# Mutating a nanobody against an excisionase-family DNA-binding domain

The target is an excisionase-family DNA-binding domain: MENLEPRFTTEEVANRYGVKITTVHRWVREGRLTALNLGGNRYGPYVYRPSDLEEFERKTVREAVSI

The starting nanobody, numbered sequentially rather than by an antibody scheme: QVQLVESGGGLVQTGDSLRLSCAASGRTDDIFIMGWFRQAPGKERELVAAIIAFGSYAYYADFAKGRFTISRDNAKNMLYLRMSSLKPEDTAVYYCAAIDSNDLRGGLAGFGYWGQGTQVTVSS

This is the structural model for those sequences.
Amino acid sequence: MENLEPRFTTEEVANRYGVKITTVHRWVREGRLTALNLGGNRYGPYVYRPSDLEEFERKTVREAVSI
Amino acid sequence: QVQLVESGGGLVQTGDSLRLSCAASGRTDDIFIMGWFRQAPGKERELVAAIIAFGSYAYYADFAKGRFTISRDNAKNMLYLRMSSLKPEDTAVYYCAAIDSNDLRGGLAGFGYWGQGTQVTVSS
């Protein structure tokens, strides 16, 4: 099934969560947030799907509230 | 530094509804997760609900599902807990808490900011 989701840039994700671009990059590097590498190299461009943001949110909240 | 101030607690009767509010101030830009916790006398503090500050995902403890709703007004830096169908066992001090986006640790240790609490008492 081809993805019908719009795709966000790193800046758009940073603005969504009220964080710096470097924070978004850190989340990707730490494996918390999945990004698509459209360039096939370390320079990107990187894009983000809404479904990946939803999974990031769910995973992060569940980890935070685990005792 | 972030300051959290709860309000809206009080004495209500079984079956009543109540809305708690939490005002966030200070360096609120980095708040990523907010939550409500409660503590009854002689018991440990327990999660009620948590939400992504600028997202849509919310998590509820089992006792809260279907009765409590967590929500946020980002323009006002407010967090809410609407409680309905209240029972005497909901009697507790309710605390607002938050996690910084730069400190996404697992477990309760990641909640670095806490309010002073607001008392909710539900009479039978």
């Amino acid at each position: 099934m081809e993805n019908l989701e719009p795709r966000f840039t790193t800046e758009e994700v940073a603005n969504r969560y009220g964080v710096k671009i470097t924070t978004v990059h850190r989340w990707v590097r730490e494996g918390r947030l999945t990004a698509l590498n459209l360039g096939g190299n370390r320079y990107g461009p990187y894009v983000y799907r809404p479904s990946d943001l939803e999974e990031f949110e769910r995973k992060t909240v569940r980890e935070a509230v685990s005792i | 530094q972030v300051q959290l101030v709860e309000s809206g607690g009080g004495l209500v009767q079984t079956g009543d509804s109540l809305r708690l509010s939490c005002a966030a101030s200070g360096r609120t830009d980095d708040i990523f997760i907010m939550g409500w916790f409660r503590q009854a006398p002689g018991k440990e503090r327990e999660l009620v609900a948590a939400i992504i500050a600028f997202g849509s995902y919310a998590y509820y403890a089992d006792f809260a599902k279907g009765r409590f709703t967590i929500s946020r007004d980002n323009a006002k830096n407010m967090l809410y807990l609407r409680m309905s169908s209240l029972k005497p066992e909901d009697t507790a001090v309710y605390y607002c808490a938050a996690i910084d986006s730069n400190d996404l640790r697992g477990g309760l240790a990641g909640f670095g900011y806490w309010g002073q609490g607001t008392q909710v008492t539900v009479s039978s």

All structures and outcomes here are a model's predictions, not measurements.

## D30Y, F32L, Y57I and I99L

The nanobody's F32 nestles against target Y17, W27, F56 and T60. Its Y57 lies along target E57, R58 and V61, hydrogen-bonding to E57 and R62, while D30 and I99 only graze the target. Would this mutant be preferred over the starting design, our first reference?

No, the reference is predicted to bind better. The mutant cannot be placed reliably; losing two well-connected aromatic rings is a plausible cause.

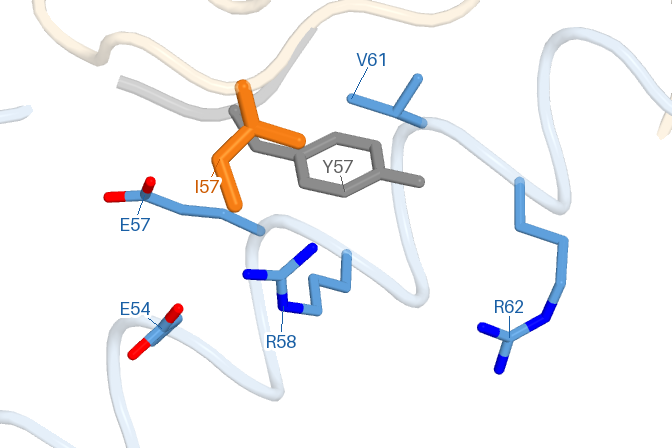
Y57I beside E57, R58, V61 and R62, with the old side chain gray, the new one orange and target residues blue. Dashes in these pictures mark polar contacts in a single prediction; some don't hold up in repeat predictions, and the text doesn't count them.

## F54N

F54, in CDR2, rests against target Y17. Is the asparagine mutant predicted to bind more strongly?

Yes, it appears to, and it becomes the reference. N54 keeps the Y17 contact and hydrogen-bonds to the backbone of target R16. An amide can donate that bond and a phenyl ring cannot, which likely explains the gain.

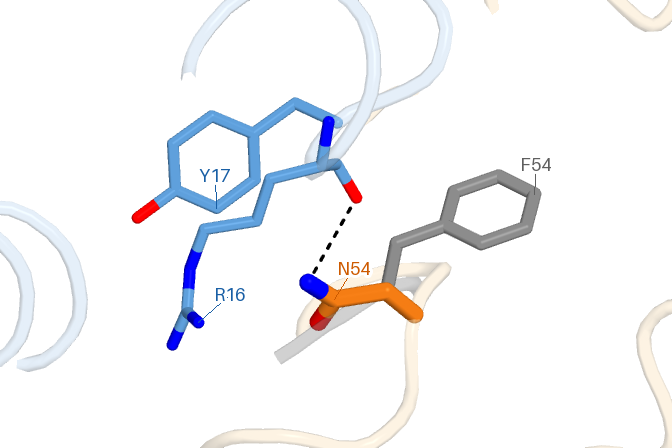
F54N with target R16 and Y17.

## A50D, Y59H, L104V and L108I

Y59 leans on target R62 and V65. L104 meets target W27, R32 and T60, with a backbone hydrogen bond to R32. A50 brushes target V61 and V65, and L108 brushes A64 and S66. Is this mutant a stronger binder?

No, it is predicted to be far weaker, with no dependable pose. A charge beside two valines or shorter reach at 104 could be responsible.

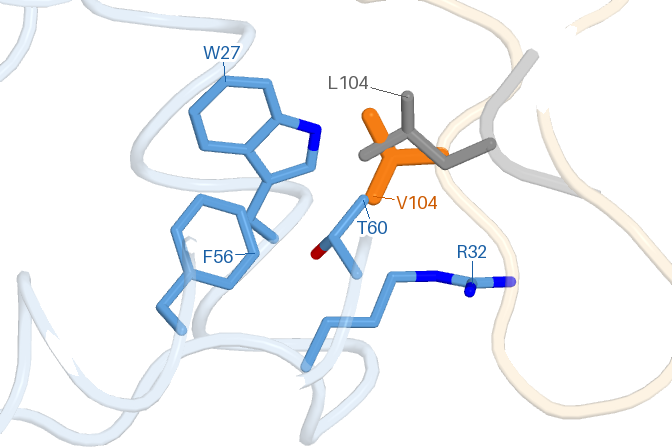
L104V with target W27, R32, F56 and T60.

## I33T, S56D, Y57V and I99P

I33 touches target T60 and V61, S56 hydrogen-bonds to target E57, Y57 covers E57, R58 and V61, and I99 skims A64. Would this mutant be preferred?

No, the reference is expected to bind much better, and the mutant's placement is uncertain. D56 may repel target E57, while the smaller side chains at 33 and 57 probably sacrifice packing.

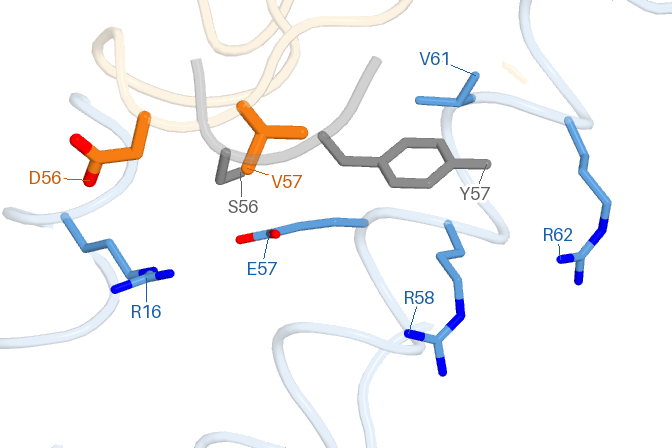
Y57V and S56D with target R16, E57, R58, V61 and R62.

## I52L, I99M and S101L

I52 contacts target Y17, E57 and V61, I99 skims target A64, and S101's backbone hydrogen-bonds to target W27. Is this mutant predicted to bind more strongly?

Yes, it appears stronger, and all three mutations carry forward. L52 keeps E57 and V61, M99 settles against A64, and L101 grazes target V19, T23 and R26. Nanobody L108 also gains a backbone hydrogen bond to A64. Methionine's longer reach may help, though no mutation is tested alone.

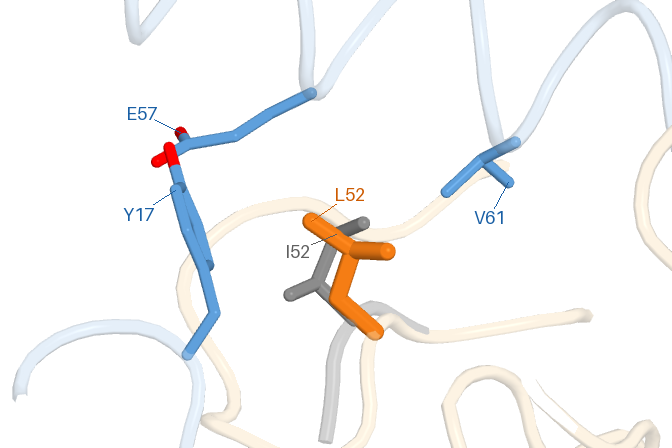
I52L with target Y17, E57 and V61.

## N102D

N102, in CDR3, hydrogen-bonds to target R26. Does aspartate make a stronger binder?

No, predicted binding is about the same, so the reference stays. D102 forms a salt bridge with R26, but the cost of pulling water away from two charges may cancel the benefit.

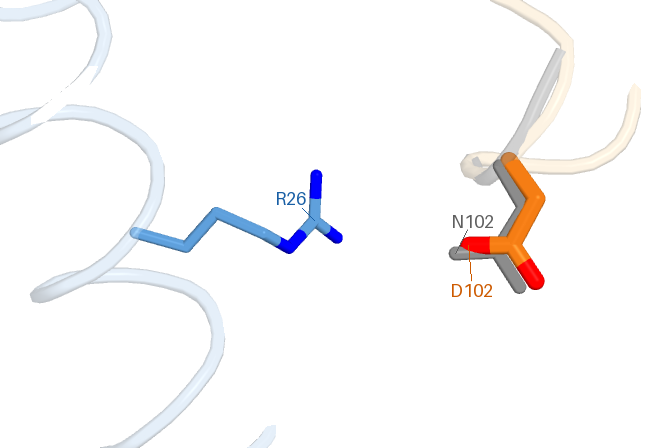
N102D with target R26.

## N54K, N102S, R105K and G107K

N54 bonds to the target's R16 backbone and N102 to its R26. R105 forms a salt bridge with target E30 but sits near the like-charged R32, and G107 brushes target E63 and A64. Would this mutant be preferred?

No, the reference binds far better in the model. K54 touches target Y17 and K105 touches R26, while S102 and K107 find no lasting partner. The old polar bonds vanish, as does nanobody L108's backbone bond to A64, and together these losses probably explain the drop.

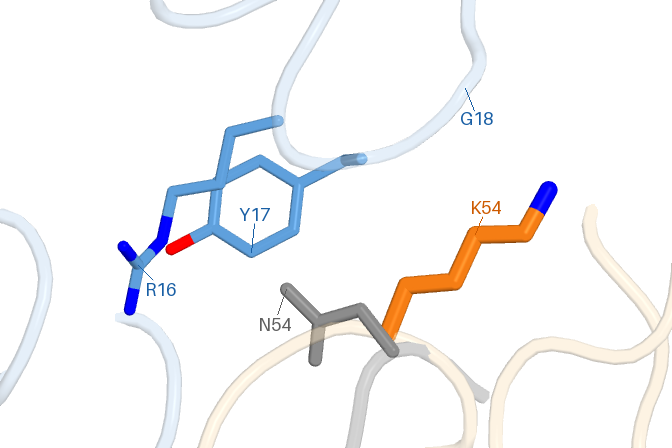
N54K with target R16, Y17 and G18.

## D29S, D100E, N102D and R105K

D29 grazes target G18, and D100 has no regular partner. N102 still bonds to target R26, and R105 sits by target E30 and R32. Is this mutant predicted to bind more strongly?

Yes, it appears to, making it the new reference. Of the new residues, only K105 reaches the target, lightly, at E63. Elsewhere, nanobody I33 gains target V61 and A64 and L52 regains Y17, while F32 loses Y17 and F56. Relieving repulsion from target R32 may help, but the contacts offer no clear explanation.

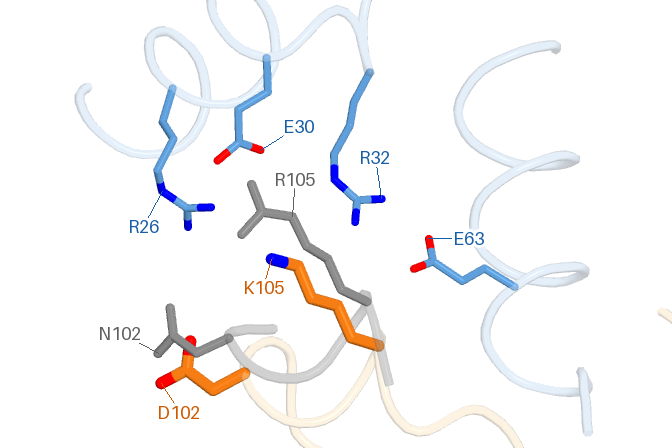
R105K and N102D with target R26, E30, R32 and E63.

## S56A, L101R, G106S and G107R

S56 hydrogen-bonds to target E57, and L101 now rests on target W27. G106 and G107 skim the target's tail around S66. Is this mutant a stronger binder?

No, it is predicted to be much weaker, and the pose shifts. A56 lacks the bonding hydroxyl, R101 leaves W27, and R107 lands near target R32. Extra positive charge probably suits this arginine-bearing surface poorly.

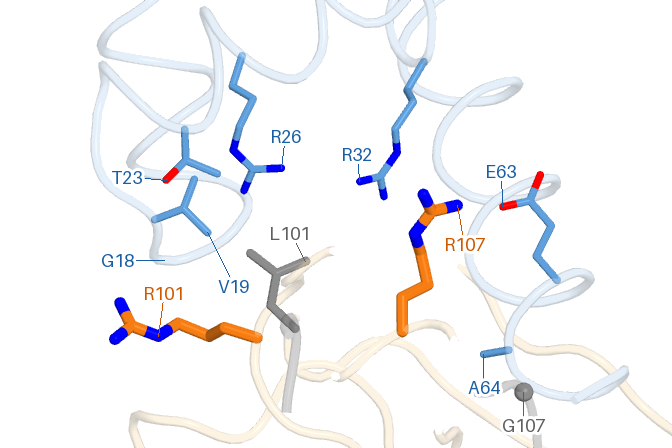
L101R and G107R with target G18, V19, T23, R26, R32, E63 and A64.

## K105N, G107D and L108R

K105 and G107 lightly touch target E63. L108 lies against target V65 and makes backbone-to-backbone hydrogen bonds with A64 and S66. Would this mutant be preferred?

No, the reference is expected to bind far better. None of the new residues holds a contact. Backbone bonds depend on loop shape, which replacing the flexible glycine or the hydrophobic leucine could disturb.

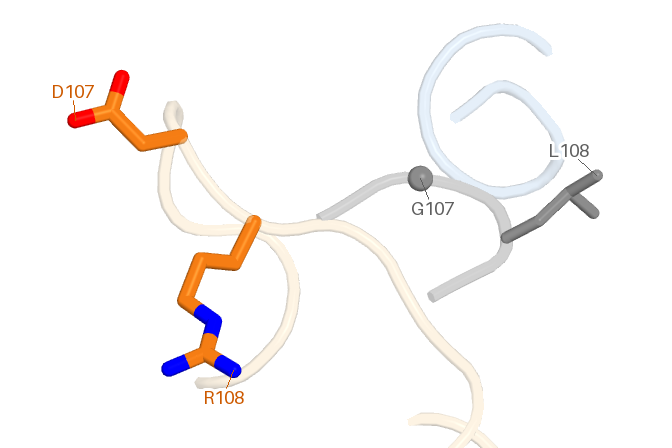
L108R and G107D, with the old binder overlaid on the new pose and no target residue near enough to draw.

## Y59Q

Y59 leans on target R62 and V65. Is the glutamine mutant predicted to bind more strongly?

No, it appears comparable, and the tyrosine stays. Q59 only brushes target V61, R62 and V65, suggesting that the ring is not essential.

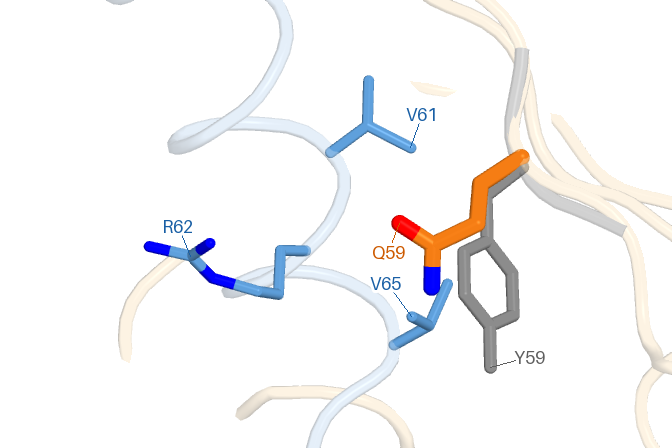
Y59Q with target V61, R62 and V65.

## L104R

L104 now sits against target T60, E63 and A64. Does arginine make a stronger binder?

No, the model predicts a weaker one. R104 has no stable contact, even with E63, and nanobody L108 loses its backbone bond to A64. Leucine's compact, nonpolar shape likely helps seat the loop.

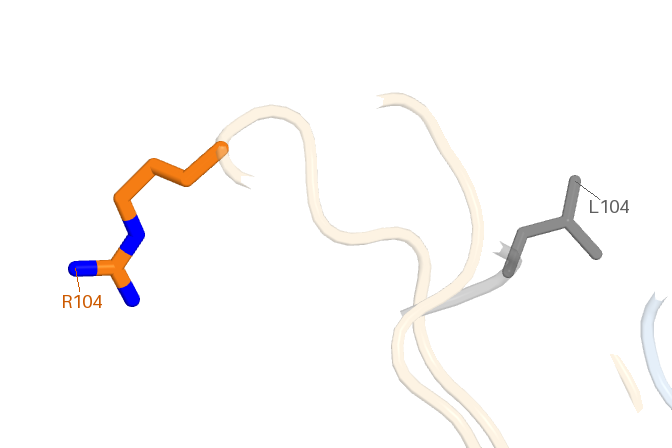
L104R, with the old binder overlaid on the new pose and no target residue near enough to draw.

## F32L, L104E and G107S

F32 contacts target W27 and T60, L104 contacts T60, E63 and A64, and G107 skims the target's tail. Would this mutant be preferred?

No, predicted binding strongly favors the reference. L32 only grazes target Y17 and T60, E104 and S107 make no lasting contact, and nanobody L108 loses its hold on A64 and V65. Giving up hydrophobic packing in two loops is a likely cause.

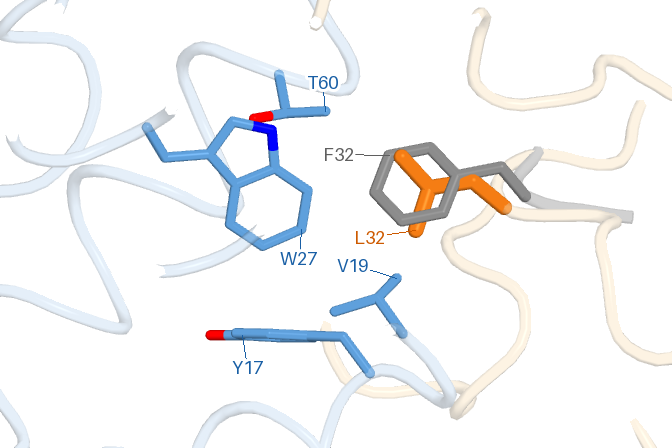
F32L with target Y17, V19, W27 and T60.

## M99Y

M99 rests on target A64. Is the tyrosine mutant predicted to bind more strongly?

No, it appears far weaker. Y99 still touches A64, but nanobody I33 loses that contact, L52 loses target Y17, and L104 loses T60. The rigid ring probably crowds its neighbors.

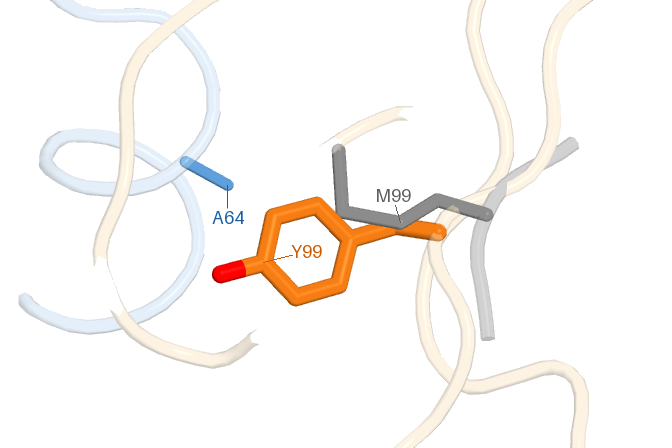
M99Y with target A64.

## Y59K, L101I and L104M

Y59 touches target R62 and V65, L101 touches W27, and L104 touches T60, E63 and A64. Is this mutant a stronger binder?

No, it is predicted to be weaker. K59 keeps only V65, I101 makes glancing contacts, and M104 moves to W27. Shape may matter as well as hydrophobicity, though lysine near target R62 could also hurt.

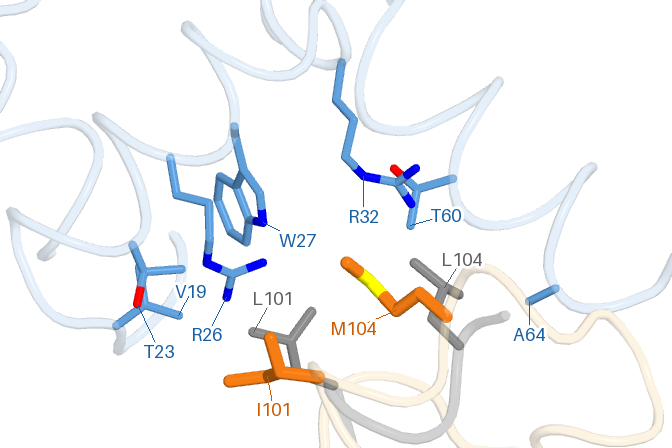
L104M and L101I with target V19, T23, R26, W27, R32, T60 and A64.

## I33L, N54Y, M99I and L104T

I33 contacts target V61 and A64, and N54 bonds to the R16 backbone beside Y17. M99 meets target A64, and L104 meets T60, E63 and A64. Would this mutant be preferred?

No, the reference is computed to bind much better. The pose moves: L33 keeps only V61, I99 keeps A64, Y54 lies on Y17 and G18 without the hydrogen bond, and T104 disengages. Several of these losses may add up.

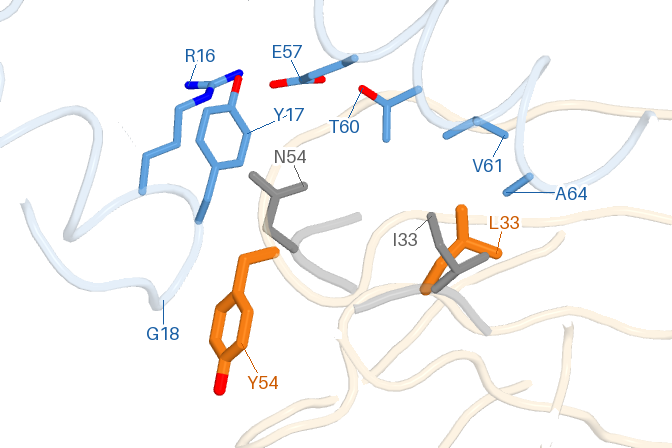
N54Y and I33L with target R16, Y17, G18, E57, T60, V61 and A64.

## What this target wants

The best design carries D29S, I52L, F54N, I99M, D100E, S101L, N102D and R105K. It has a confidently modelled interface and is predicted to bind far better than the start.

Its sequence is: QVQLVESGGGLVQTGDSLRLSCAASGRTSDIFIMGWFRQAPGKERELVAAILANGSYAYYADFAKGRFTISRDNAKNMLYLRMSSLKPEDTAVYYCAAMELDDLKGGLAGFGYWGQGTQVTVSS

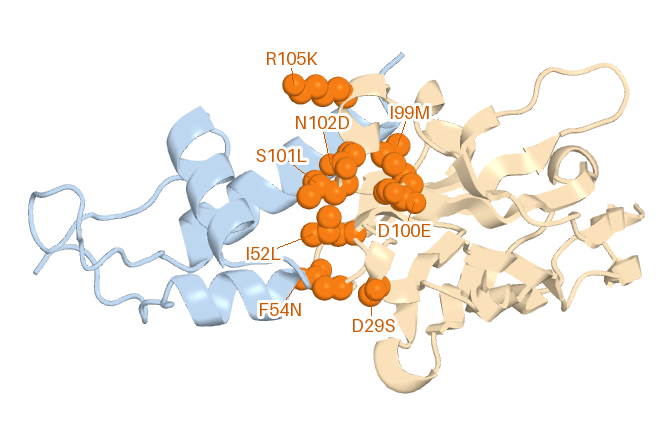
The final complex, with the target pale blue, the nanobody pale orange and mutated side chains as orange spheres.

The predictions favor hydrophobic cover along the target's helix from E57 to V65, supplied by nanobody I33, L47, L52, Y57, M99, L104 and L108, with F32 and L101 against target W27. They also favor a few well-placed hydrogen bonds: N54 to the target's R16 backbone, S56 to its E57, and L108's backbone to its A64 and S66.

Single mutations give the clearest advice: a small amide at 54, flexible methionine over bulky tyrosine at 99, and leucine over arginine at 104. Position 59 tolerates glutamine, and a salt bridge from 102 adds little alone.

Combined mutations suggest, less firmly, keeping the aromatic rings at 32 and 57 and the glycine at 107, and avoiding new charges at 101, 104, 107 and 108.